# Nanobody variants against a MaoC-like domain-containing protein

The target was a bacterial MaoC-like domain-containing protein.

Target sequence: MPIVPAEKLKDYVGQELGVSDWFVVDQDRINQFADVTEDHQFIHVDEEAAKPLFGSTIAHGFLSLSLLPHLSSQSGGLVPENVKAGINYGLDKVRFINPVPSGSKVRVRSTLKEVTEKNPGQWLLKSEAIMEIEGIDKPAYVAETLSLFIT

Starting nanobody, numbered sequentially along the chain: QVQLVESGGGLVQPGGSLRLSCAASGFDFDLSAMNWVRQPPGKGLEWVSAISMFGGKPYYADSVEGRFTIIRDNDKKMVYLQMTSLKTEDTAVYYCARVSFDPDSYYVSEPAPEGQGTQVTVSS

Co-folded model of the target and the binder:
Amino acid sequence: MPIVPAEKLKDYVGQELGVSDWFVVDQDRINQFADVTEDHQFIHVDEEAAKPLFGSTIAHGFLSLSLLPHLSSQSGGLVPENVKAGINYGLDKVRFINPVPSGSKVRVRSTLKEVTEKNPGQWLLKSEAIMEIEGIDKPAYVAETLSLFIT
Amino acid sequence: QVQLVESGGGLVQPGGSLRLSCAASGFDFDLSAMNWVRQPPGKGLEWVSAISMFGGKPYYADSVEGRFTIIRDNDKKMVYLQMTSLKTEDTAVYYCARVSFDPDSYYVSEPAPEGQGTQVTVSS
Repeated sequence: MPIVPAEKLKDYVGQELGVSDWFVVDQDRINQFADVTEDHQFIHVDEEAAKPLFGSTIAHGFLSLSLLPHLSSQSGGLVPENVKAGINYGLDKVRFINPVPSGSKVRVRSTLKEVTEKNPGQWLLKSEAIMEIEGIDKPAYVAETLSLFIT
Repeated sequence: QVQLVESGGGLVQPGGSLRLSCAASGFDFDLSAMNWVRQPPGKGLEWVSAISMFGGKPYYADSVEGRFTIIRDNDKKMVYLQMTSLKTEDTAVYYCARVSFDPDSYYVSEPAPEGQGTQVTVSS
């Protein structure tokens, strides 16, 4: 991804920043997430009970969201010159839309929405992150992510 | 408002065929598993068939497997039940029912008949 002067970050507003590789969300990963989060709802872990509903089990919504830092890093991003730190500054919102069936491939598409200089040398970038599911028109989620760069 | 409108029932002889239809509106059809349930005379509801949200995978009660086919059309928001080799014990009021997934809460609804149903009578 390009490294640009901080004052030119706004020129990229509205542009797609990148698309990650496809990533398989398999049942083993779902089971591990269920264990570590204590969320063993049958839709995630009981294949026979989930099949008549979804055709499979489905991933936790938060599992899909938790993949965001990894998947976003694969496509690179927009980074100001002379960056000293990049901080995950949270999210403004997340909307879960389509459940992710076990075994599905997912990827994240990011678009720059807003650039704000909060303080001198502190650049807040808001991006829209959309998790796409291979073969399904609706996304798994749409999120507004916040990255803070210190220059 | 949620509406499920069943049609296609009638009187048919044993061994005959019927195709039931269910027109759905007022809910997210794509995020619902669709079911057929039936109520035989003097009995409670029996589950007949389900078709899942993704890929439209069909599932059947043992008593109808091999004779009935459930199909969904997401563009038209329709569910069908193609019935063949009908038997007298298939006589019932047939209802379609939804099981809906809420992406905000990750809970599923209870299935329940919501329409008037359609009468199927299999008799000599």

All structures and binding effects described here were computed, and none was measured.

## 1. S52G

The binder mutation S52G was predicted to impair binding severely. In the starting design, Ser52 sat near the beginning of CDR2 and rested against target Phe54, whereas the glycine candidate could not be placed reliably on the target. Glycine has no side chain and loosens the backbone, so it may have cost both the contact and the shape of the loop. The starting design remained the current lead.

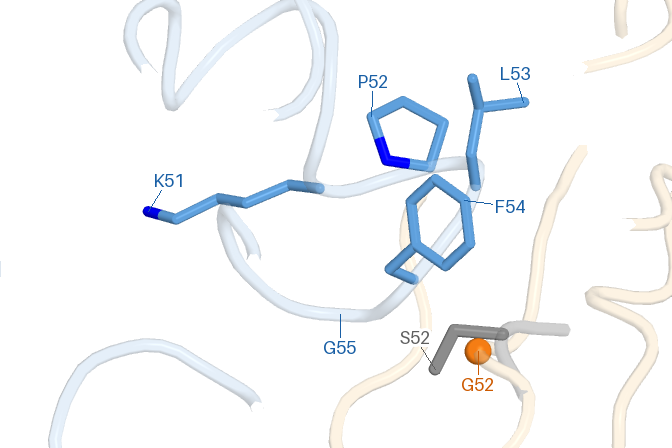
S52G near target Pro52, Leu53 and Phe54, with the old side chain in gray, the new one in orange and the target's residues in blue. Each close-up shows one of several predicted models, with close polar atoms joined by dashes; only those that persist from model to model count as bonds in the text.

## 2. D30A and D104S

A candidate combining D30A and D104S was inferior to the current lead by the score. Binder Asp30 in CDR1 had formed a salt bridge with target Lys138, and Asp104 in CDR3 with target Arg95. With neutral replacements, no dependable binding mode emerged. Lost charge pairing was a plausible cause, though the cost could not be divided between the mutations. Both aspartates were kept.

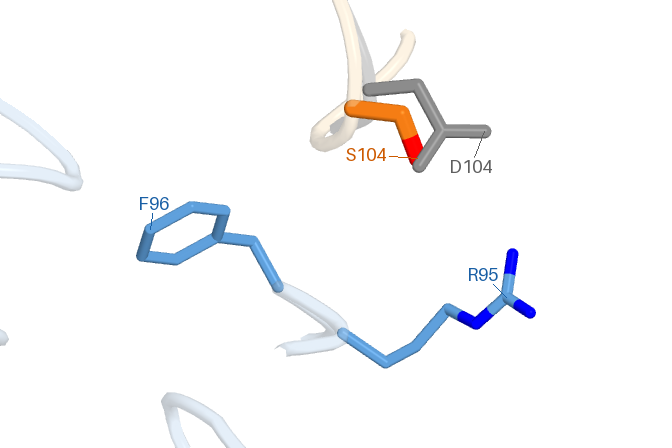
D104S beside target Arg95 and Phe96.

## 3. F54I

With F54I, predicted affinity was much higher. The binder's Phe54 in CDR2 had lain against target Phe54, Asn98, Pro99 and Pro101, and isoleucine kept these contacts except for Asn98. Nearby, binder Met53 gained packing against target Leu53, and binder Lys57 against target Gly55. The smaller hydrophobic side chain may have let the whole loop settle closer than the rigid ring allowed. This candidate became the current lead.

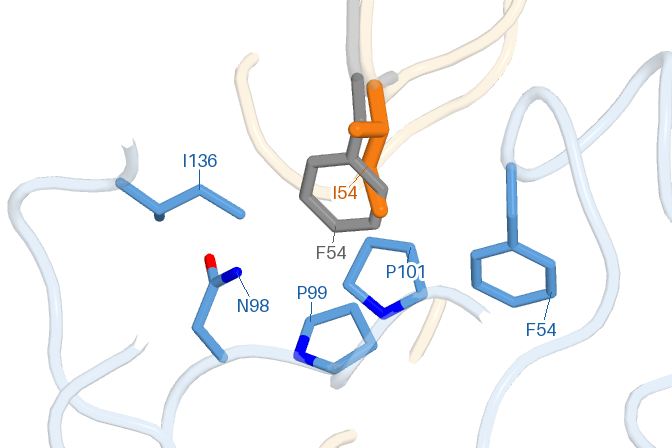
F54I among target Phe54, Asn98, Pro99 and Pro101.

## 4. Y106F

Y106F made the nanobody far less likely to bind, by the model. In the current lead, Tyr106 of CDR3 made a backbone hydrogen bond to target Gln41 and nestled among Ile43, His44, Ile58, His60, Gly61 and Phe96. Phenylalanine lacks only the hydroxyl, yet the candidate had no well-defined placement. That hydroxyl had bonded to the backbone of target Gly61 in the starting design, suggesting a pocket suited to a polar tip, although the current lead's contacts did not fully explain the penalty. Tyrosine stayed.

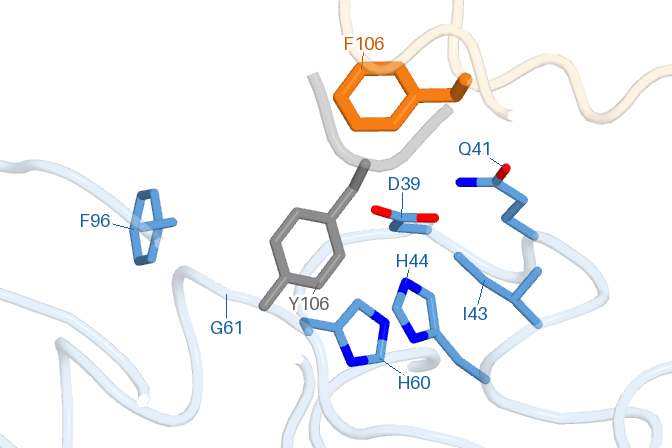
Y106F laid onto the earlier design's pose, with target Gln41, His44, His60, Gly61 and Phe96.

## 5. P103G

The P103G candidate was far inferior by the score and was dropped. Binder Pro103 had pressed against target Phe96 and Ile97, and with glycine the model found no convincing complex. Proline offers a compact nonpolar surface and restricts the backbone. Glycine does neither, so CDR3 probably lost some of its shape along with the contact.

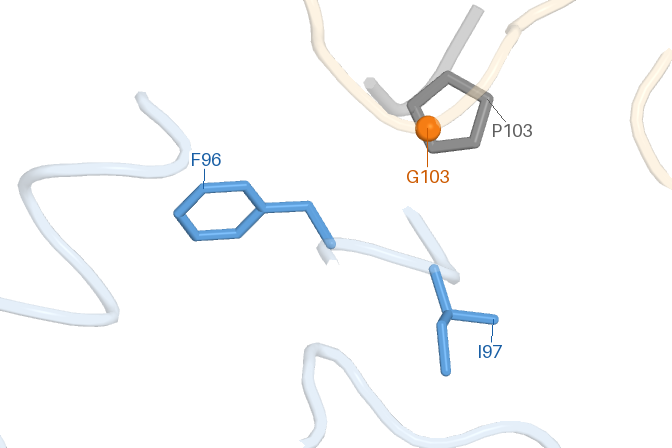
P103G next to target Phe96 and Ile97.

## 6. F101Y

Predicted affinity was much lower after F101Y. Phe101 in the binder's CDR3 had occupied a hydrophobic patch formed by target Phe54, Ile58 and Pro99, but the tyrosine candidate's position was uncertain. The added hydroxyl may have crowded this patch or been buried without a hydrogen-bonding partner. The current lead was unchanged.

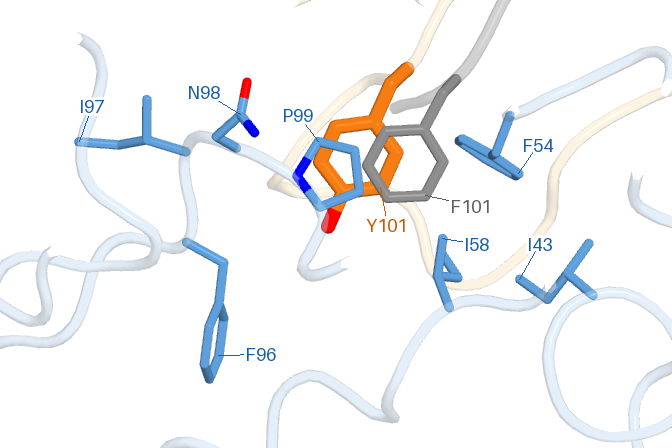
F101Y with target Phe54, Ile58, Phe96 and Pro99.

## 7. F101L

F101L, at the same binder position, was predicted to impair binding heavily. No reliable complex replaced the one in which the ring met target Phe54, Ile58 and Pro99. Leucine is nonpolar but is shorter and lacks a flat aromatic face. Together with the tyrosine result, this suggested that the patch needed phenylalanine's shape as well as its hydrophobicity, and Phe101 was retained.

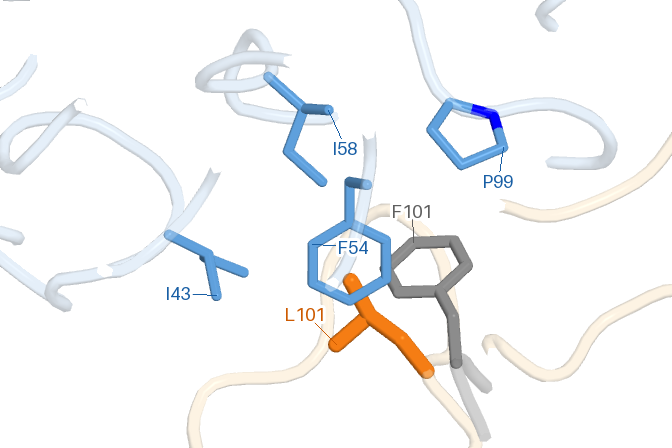
F101L facing target Ile43, Phe54, Ile58 and Pro99.

## 8. I54M

I54M left predicted affinity about the same. Methionine touched target Phe54, Pro99 and Pro101, just as binder Ile54 had. This surface apparently accepted either a branched or a flexible nonaromatic side chain of moderate size. The current lead kept isoleucine.

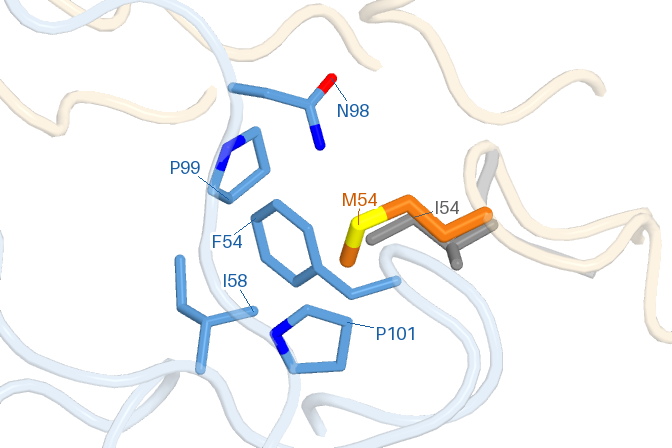
I54M against target Phe54, Pro99 and Pro101.

## 9. P103W

By the model, the P103W candidate was much less likely to bind. Binder Pro103 had fitted against target Phe96 and Ile97, while the tryptophan version could not be positioned with confidence. The indole may have been too bulky. Since tiny glycine also fared badly, however, the simpler inference was that the loop relied on proline's particular geometry. Proline stayed in place.

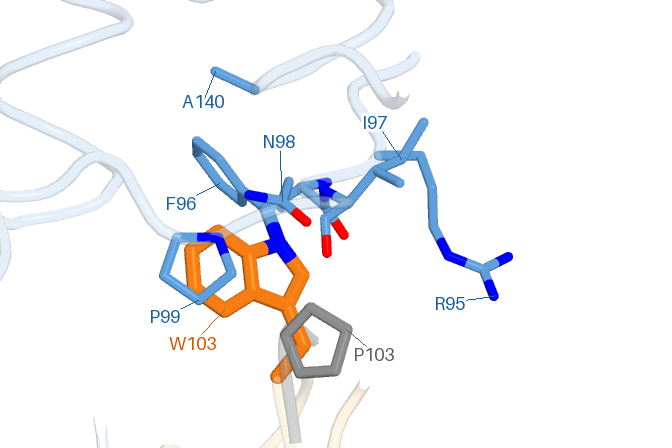
P103W near target Arg95, Phe96, Ile97 and Asn98.

## 10. S52W and Y59W

Together, S52W and Y59W gave a candidate that was far inferior by the score. Binder Ser52 had contacted target Phe54, and binder Tyr59, just past CDR2, had lain along target Lys51 and Pro52. With both tryptophans, the model settled on no clear arrangement. Crowding in the small space around serine seemed likely, but neither mutation was tested alone. Neither was carried forward.

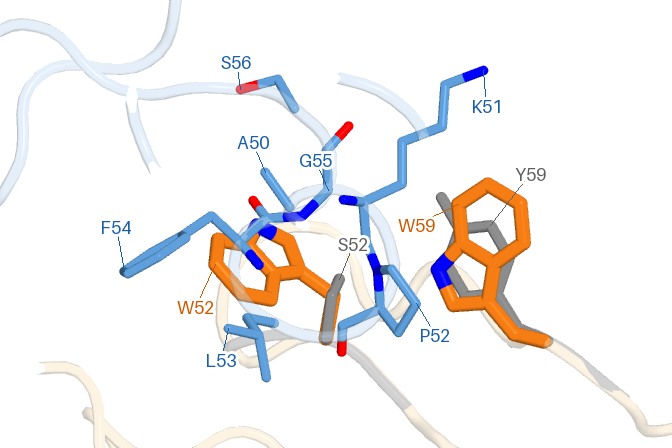
S52W and Y59W laid onto the earlier design's pose, with target Lys51, Pro52, Leu53 and Phe54.

## 11. S52W and I54V

Pairing S52W with I54V was predicted to impair binding greatly. In the current lead, Ser52 and Ile54 both met target Phe54, and Ile54 also reached target Pro99 and Pro101. The candidate had no trustworthy binding mode and was set aside. Tryptophan at binder position 52 was the natural suspect, being shared with the previous candidate, although the shorter valine could also have lost packing.

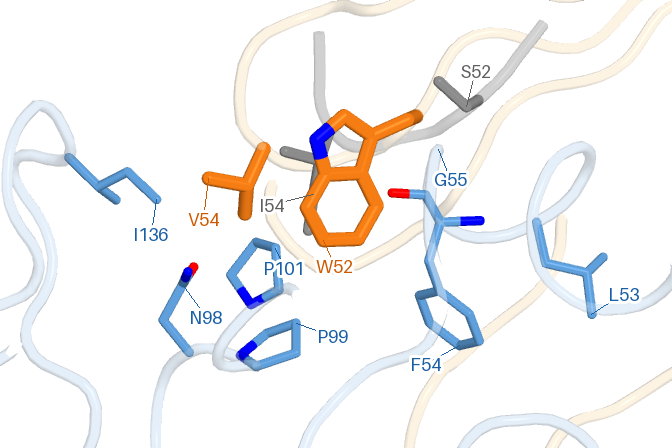
S52W and I54V beside target Leu53, Phe54, Pro99 and Pro101.

## 12. G55R and G56N

The candidate carrying G55R and G56N in CDR2 was superior by the score. Neither glycine had made a lasting contact with the target. The new Arg55 leaned on target Pro101, while Asn56 still had no consistent partner. Binder Ile54 lost its packing against target Phe54, and binder Lys57 lost a hydrogen bond to the backbone of target Gly55.

Arginine's long side chain may have added useful surface, or replacing the glycines may have steadied the loop, but the gain could not be assigned to either mutation. Both were carried forward in the new current lead.

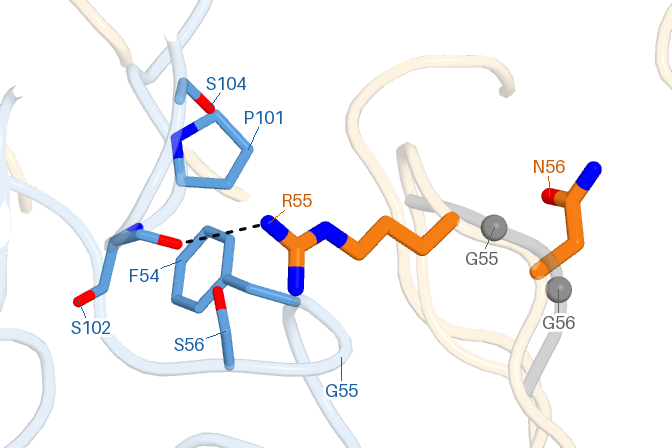
G55R and G56N near target Phe54, Gly55 and Pro101.

## 13. S52G

When S52G was made in this newer background, predicted affinity was much lower. Binder Ser52 had rested on target Phe54, whereas glycine only grazed target Pro52 and Leu53. Binder Ile54 regained contact with target Phe54, but binder Val108 lost it, and binder Lys57 came away from target Gly55. These shifts suggested that the small side chain helped seat residues in both CDR2 and CDR3. Serine was retained.

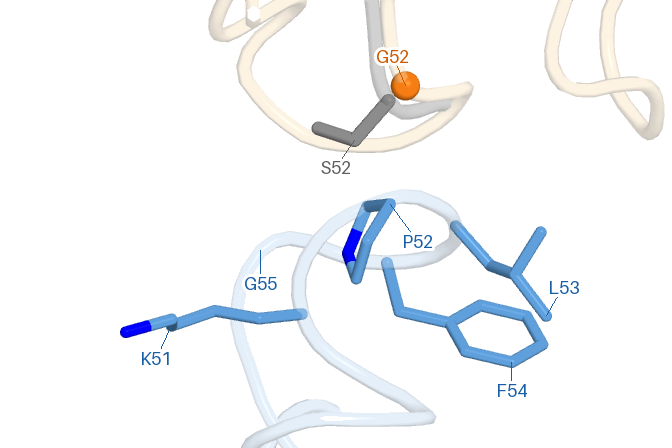
S52G with the target stretch from Lys51 to Gly55.

## 14. M53L and R55I

M53L combined with R55I left the nanobody far less likely to bind, by the model. Binder Met53 had shared a backbone-to-backbone hydrogen bond with target Leu53 and packed against Leu53 and Phe54, while binder Arg55 had touched target Pro101. The candidate's placement was unresolved. Leucine can make the same backbone bond, so the branched replacements may instead have disturbed the loop's fit. Their separate effects were unknown, and both were discarded.

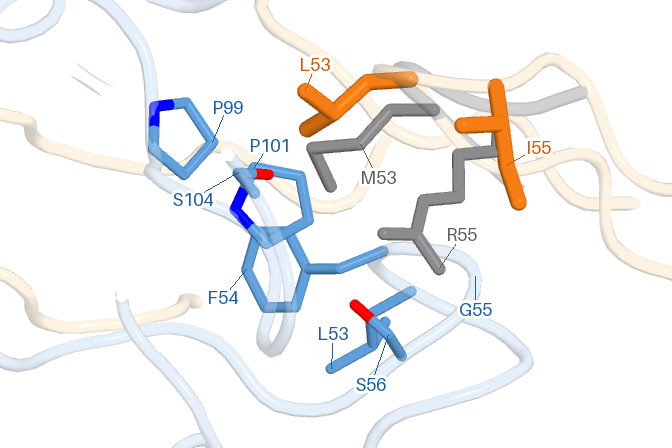
M53L and R55I alongside target Leu53, Phe54 and Pro101.

## 15. Y107S

Y107S was predicted to improve binding. Tyr107 in the binder's CDR3 had only brushed target Gln41, and serine made similarly faint contact with Gln41 and Ile43. Among its neighbours, binder Val108 gained packing against target Ile43, while binder Tyr106 lost contact with target Ile58. Removing a large, little-used ring may have let the loop sit more comfortably, though the contacts offered only a partial explanation. This candidate became the current lead.

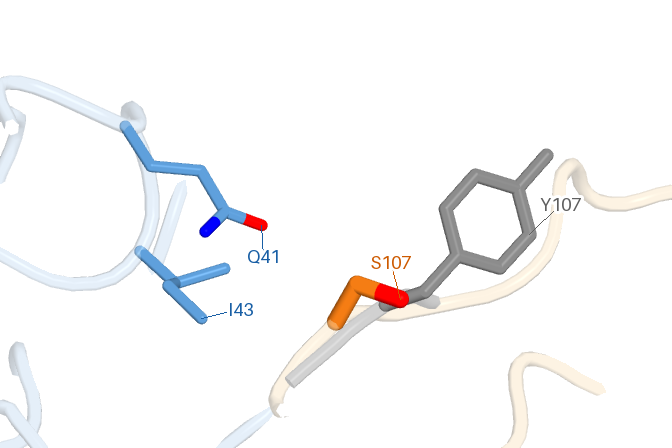
Y107S beside target Gln41 and Ile43.

## 16. I54L and V108Y

With I54L and V108Y, the candidate was far inferior by the score. Binder Ile54 had by now been touching target Pro99, Pro101 and Ile136, and leucine kept the prolines but exchanged Ile136 for target Phe54. Binder Val108 had contacted target Phe42, Ile43, Leu53 and Phe54, and tyrosine lost the last of these. A large, polar-tipped ring may have suited valine's hydrophobic niche poorly, but leucine's share of the penalty was unknown. The current lead stood.

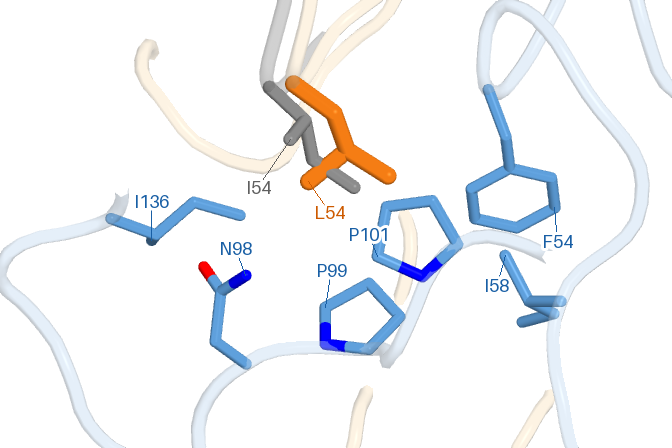
I54L among target Phe54, Pro99, Pro101 and Ile136.

## 17. I54M and Y59S

The combination of I54M and Y59S was about as likely to bind as the current lead, by the model. Methionine preserved isoleucine's contacts with target Pro99, Pro101 and Ile136. Binder Tyr59 had covered target Lys51 and Pro52, whereas serine scarcely reached Pro52, and the salt bridge from binder Asp30 to target Lys138 disappeared. Those contacts therefore seemed dispensable here, unless methionine offset their loss. The mutations were not adopted.

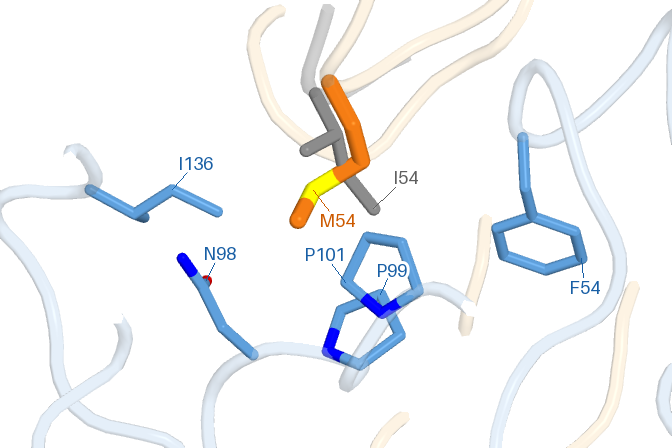
I54M near target Pro99, Pro101 and Ile136.

## 18. S52T

Predicted affinity was essentially unchanged by S52T. Threonine kept binder Ser52's contact with target Phe54 and added packing against target Pro52 and Leu53. There was apparently room for an extra methyl group on a small hydroxyl-bearing side chain, but the wider contact brought no clear benefit. The current lead kept serine.

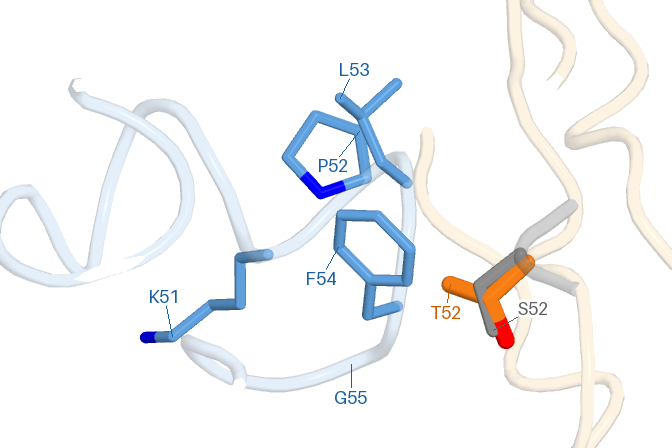
S52T against target Pro52, Leu53 and Phe54.

## The final design and what the target favored

The best design overall was candidate 15, which carried F54I, G55R, G56N and Y107S. Its predicted affinity was much higher than that of the starting nanobody, and its interface was modelled with confidence.

Final sequence: QVQLVESGGGLVQPGGSLRLSCAASGFDFDLSAMNWVRQPPGKGLEWVSAISMIRNKPYYADSVEGRFTIIRDNDKKMVYLQMTSLKTEDTAVYYCARVSFDPDSYSVSEPAPEGQGTQVTVSS

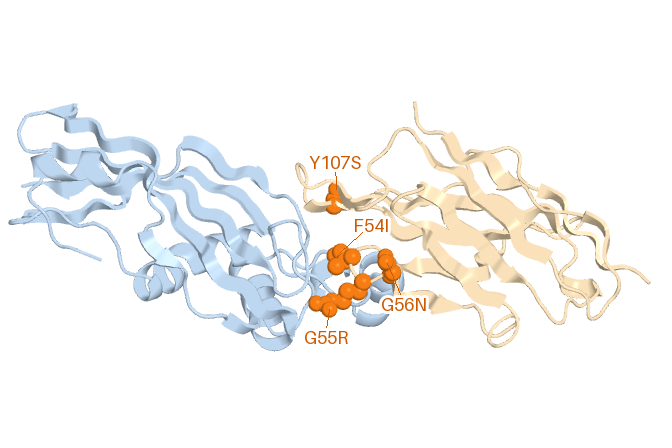
The whole final complex, with the target in pale blue, the binder in pale orange and the side chains that differ from the start as orange spheres.

The predictions favored a closely fitted, largely hydrophobic interface. In the binder's CDR3, they favored Phe101 against target Phe54, Ile58 and Pro99, Pro103 against target Phe96 and Ile97, and Tyr106 among target His44, His60, Gly61 and Phe96. Small serine was preferred to tyrosine at binder position 107, next to a compact Val108 that met target Phe42, Ile43, Leu53 and Phe54. Binder Asp104 and Asp30 paired with target Arg95 and Lys138, respectively, although the Asp30 bridge appeared expendable in one candidate.

In CDR2, the model favored serine or threonine at position 52 and isoleucine or methionine at 54, with Met53 holding its backbone against target Leu53. Binder Arg55 and Asn56 were preferred as a pair to glycines, though neither was among the final design's steady contacts.

The predictions argued against binder glycine at 52, phenylalanine at 54 or 106, tyrosine or leucine at 101, and glycine or tryptophan at 103. On evidence from paired mutations only, they also discouraged tryptophan at 52, tyrosine at 108, M53L with R55I, and removing both aspartates together.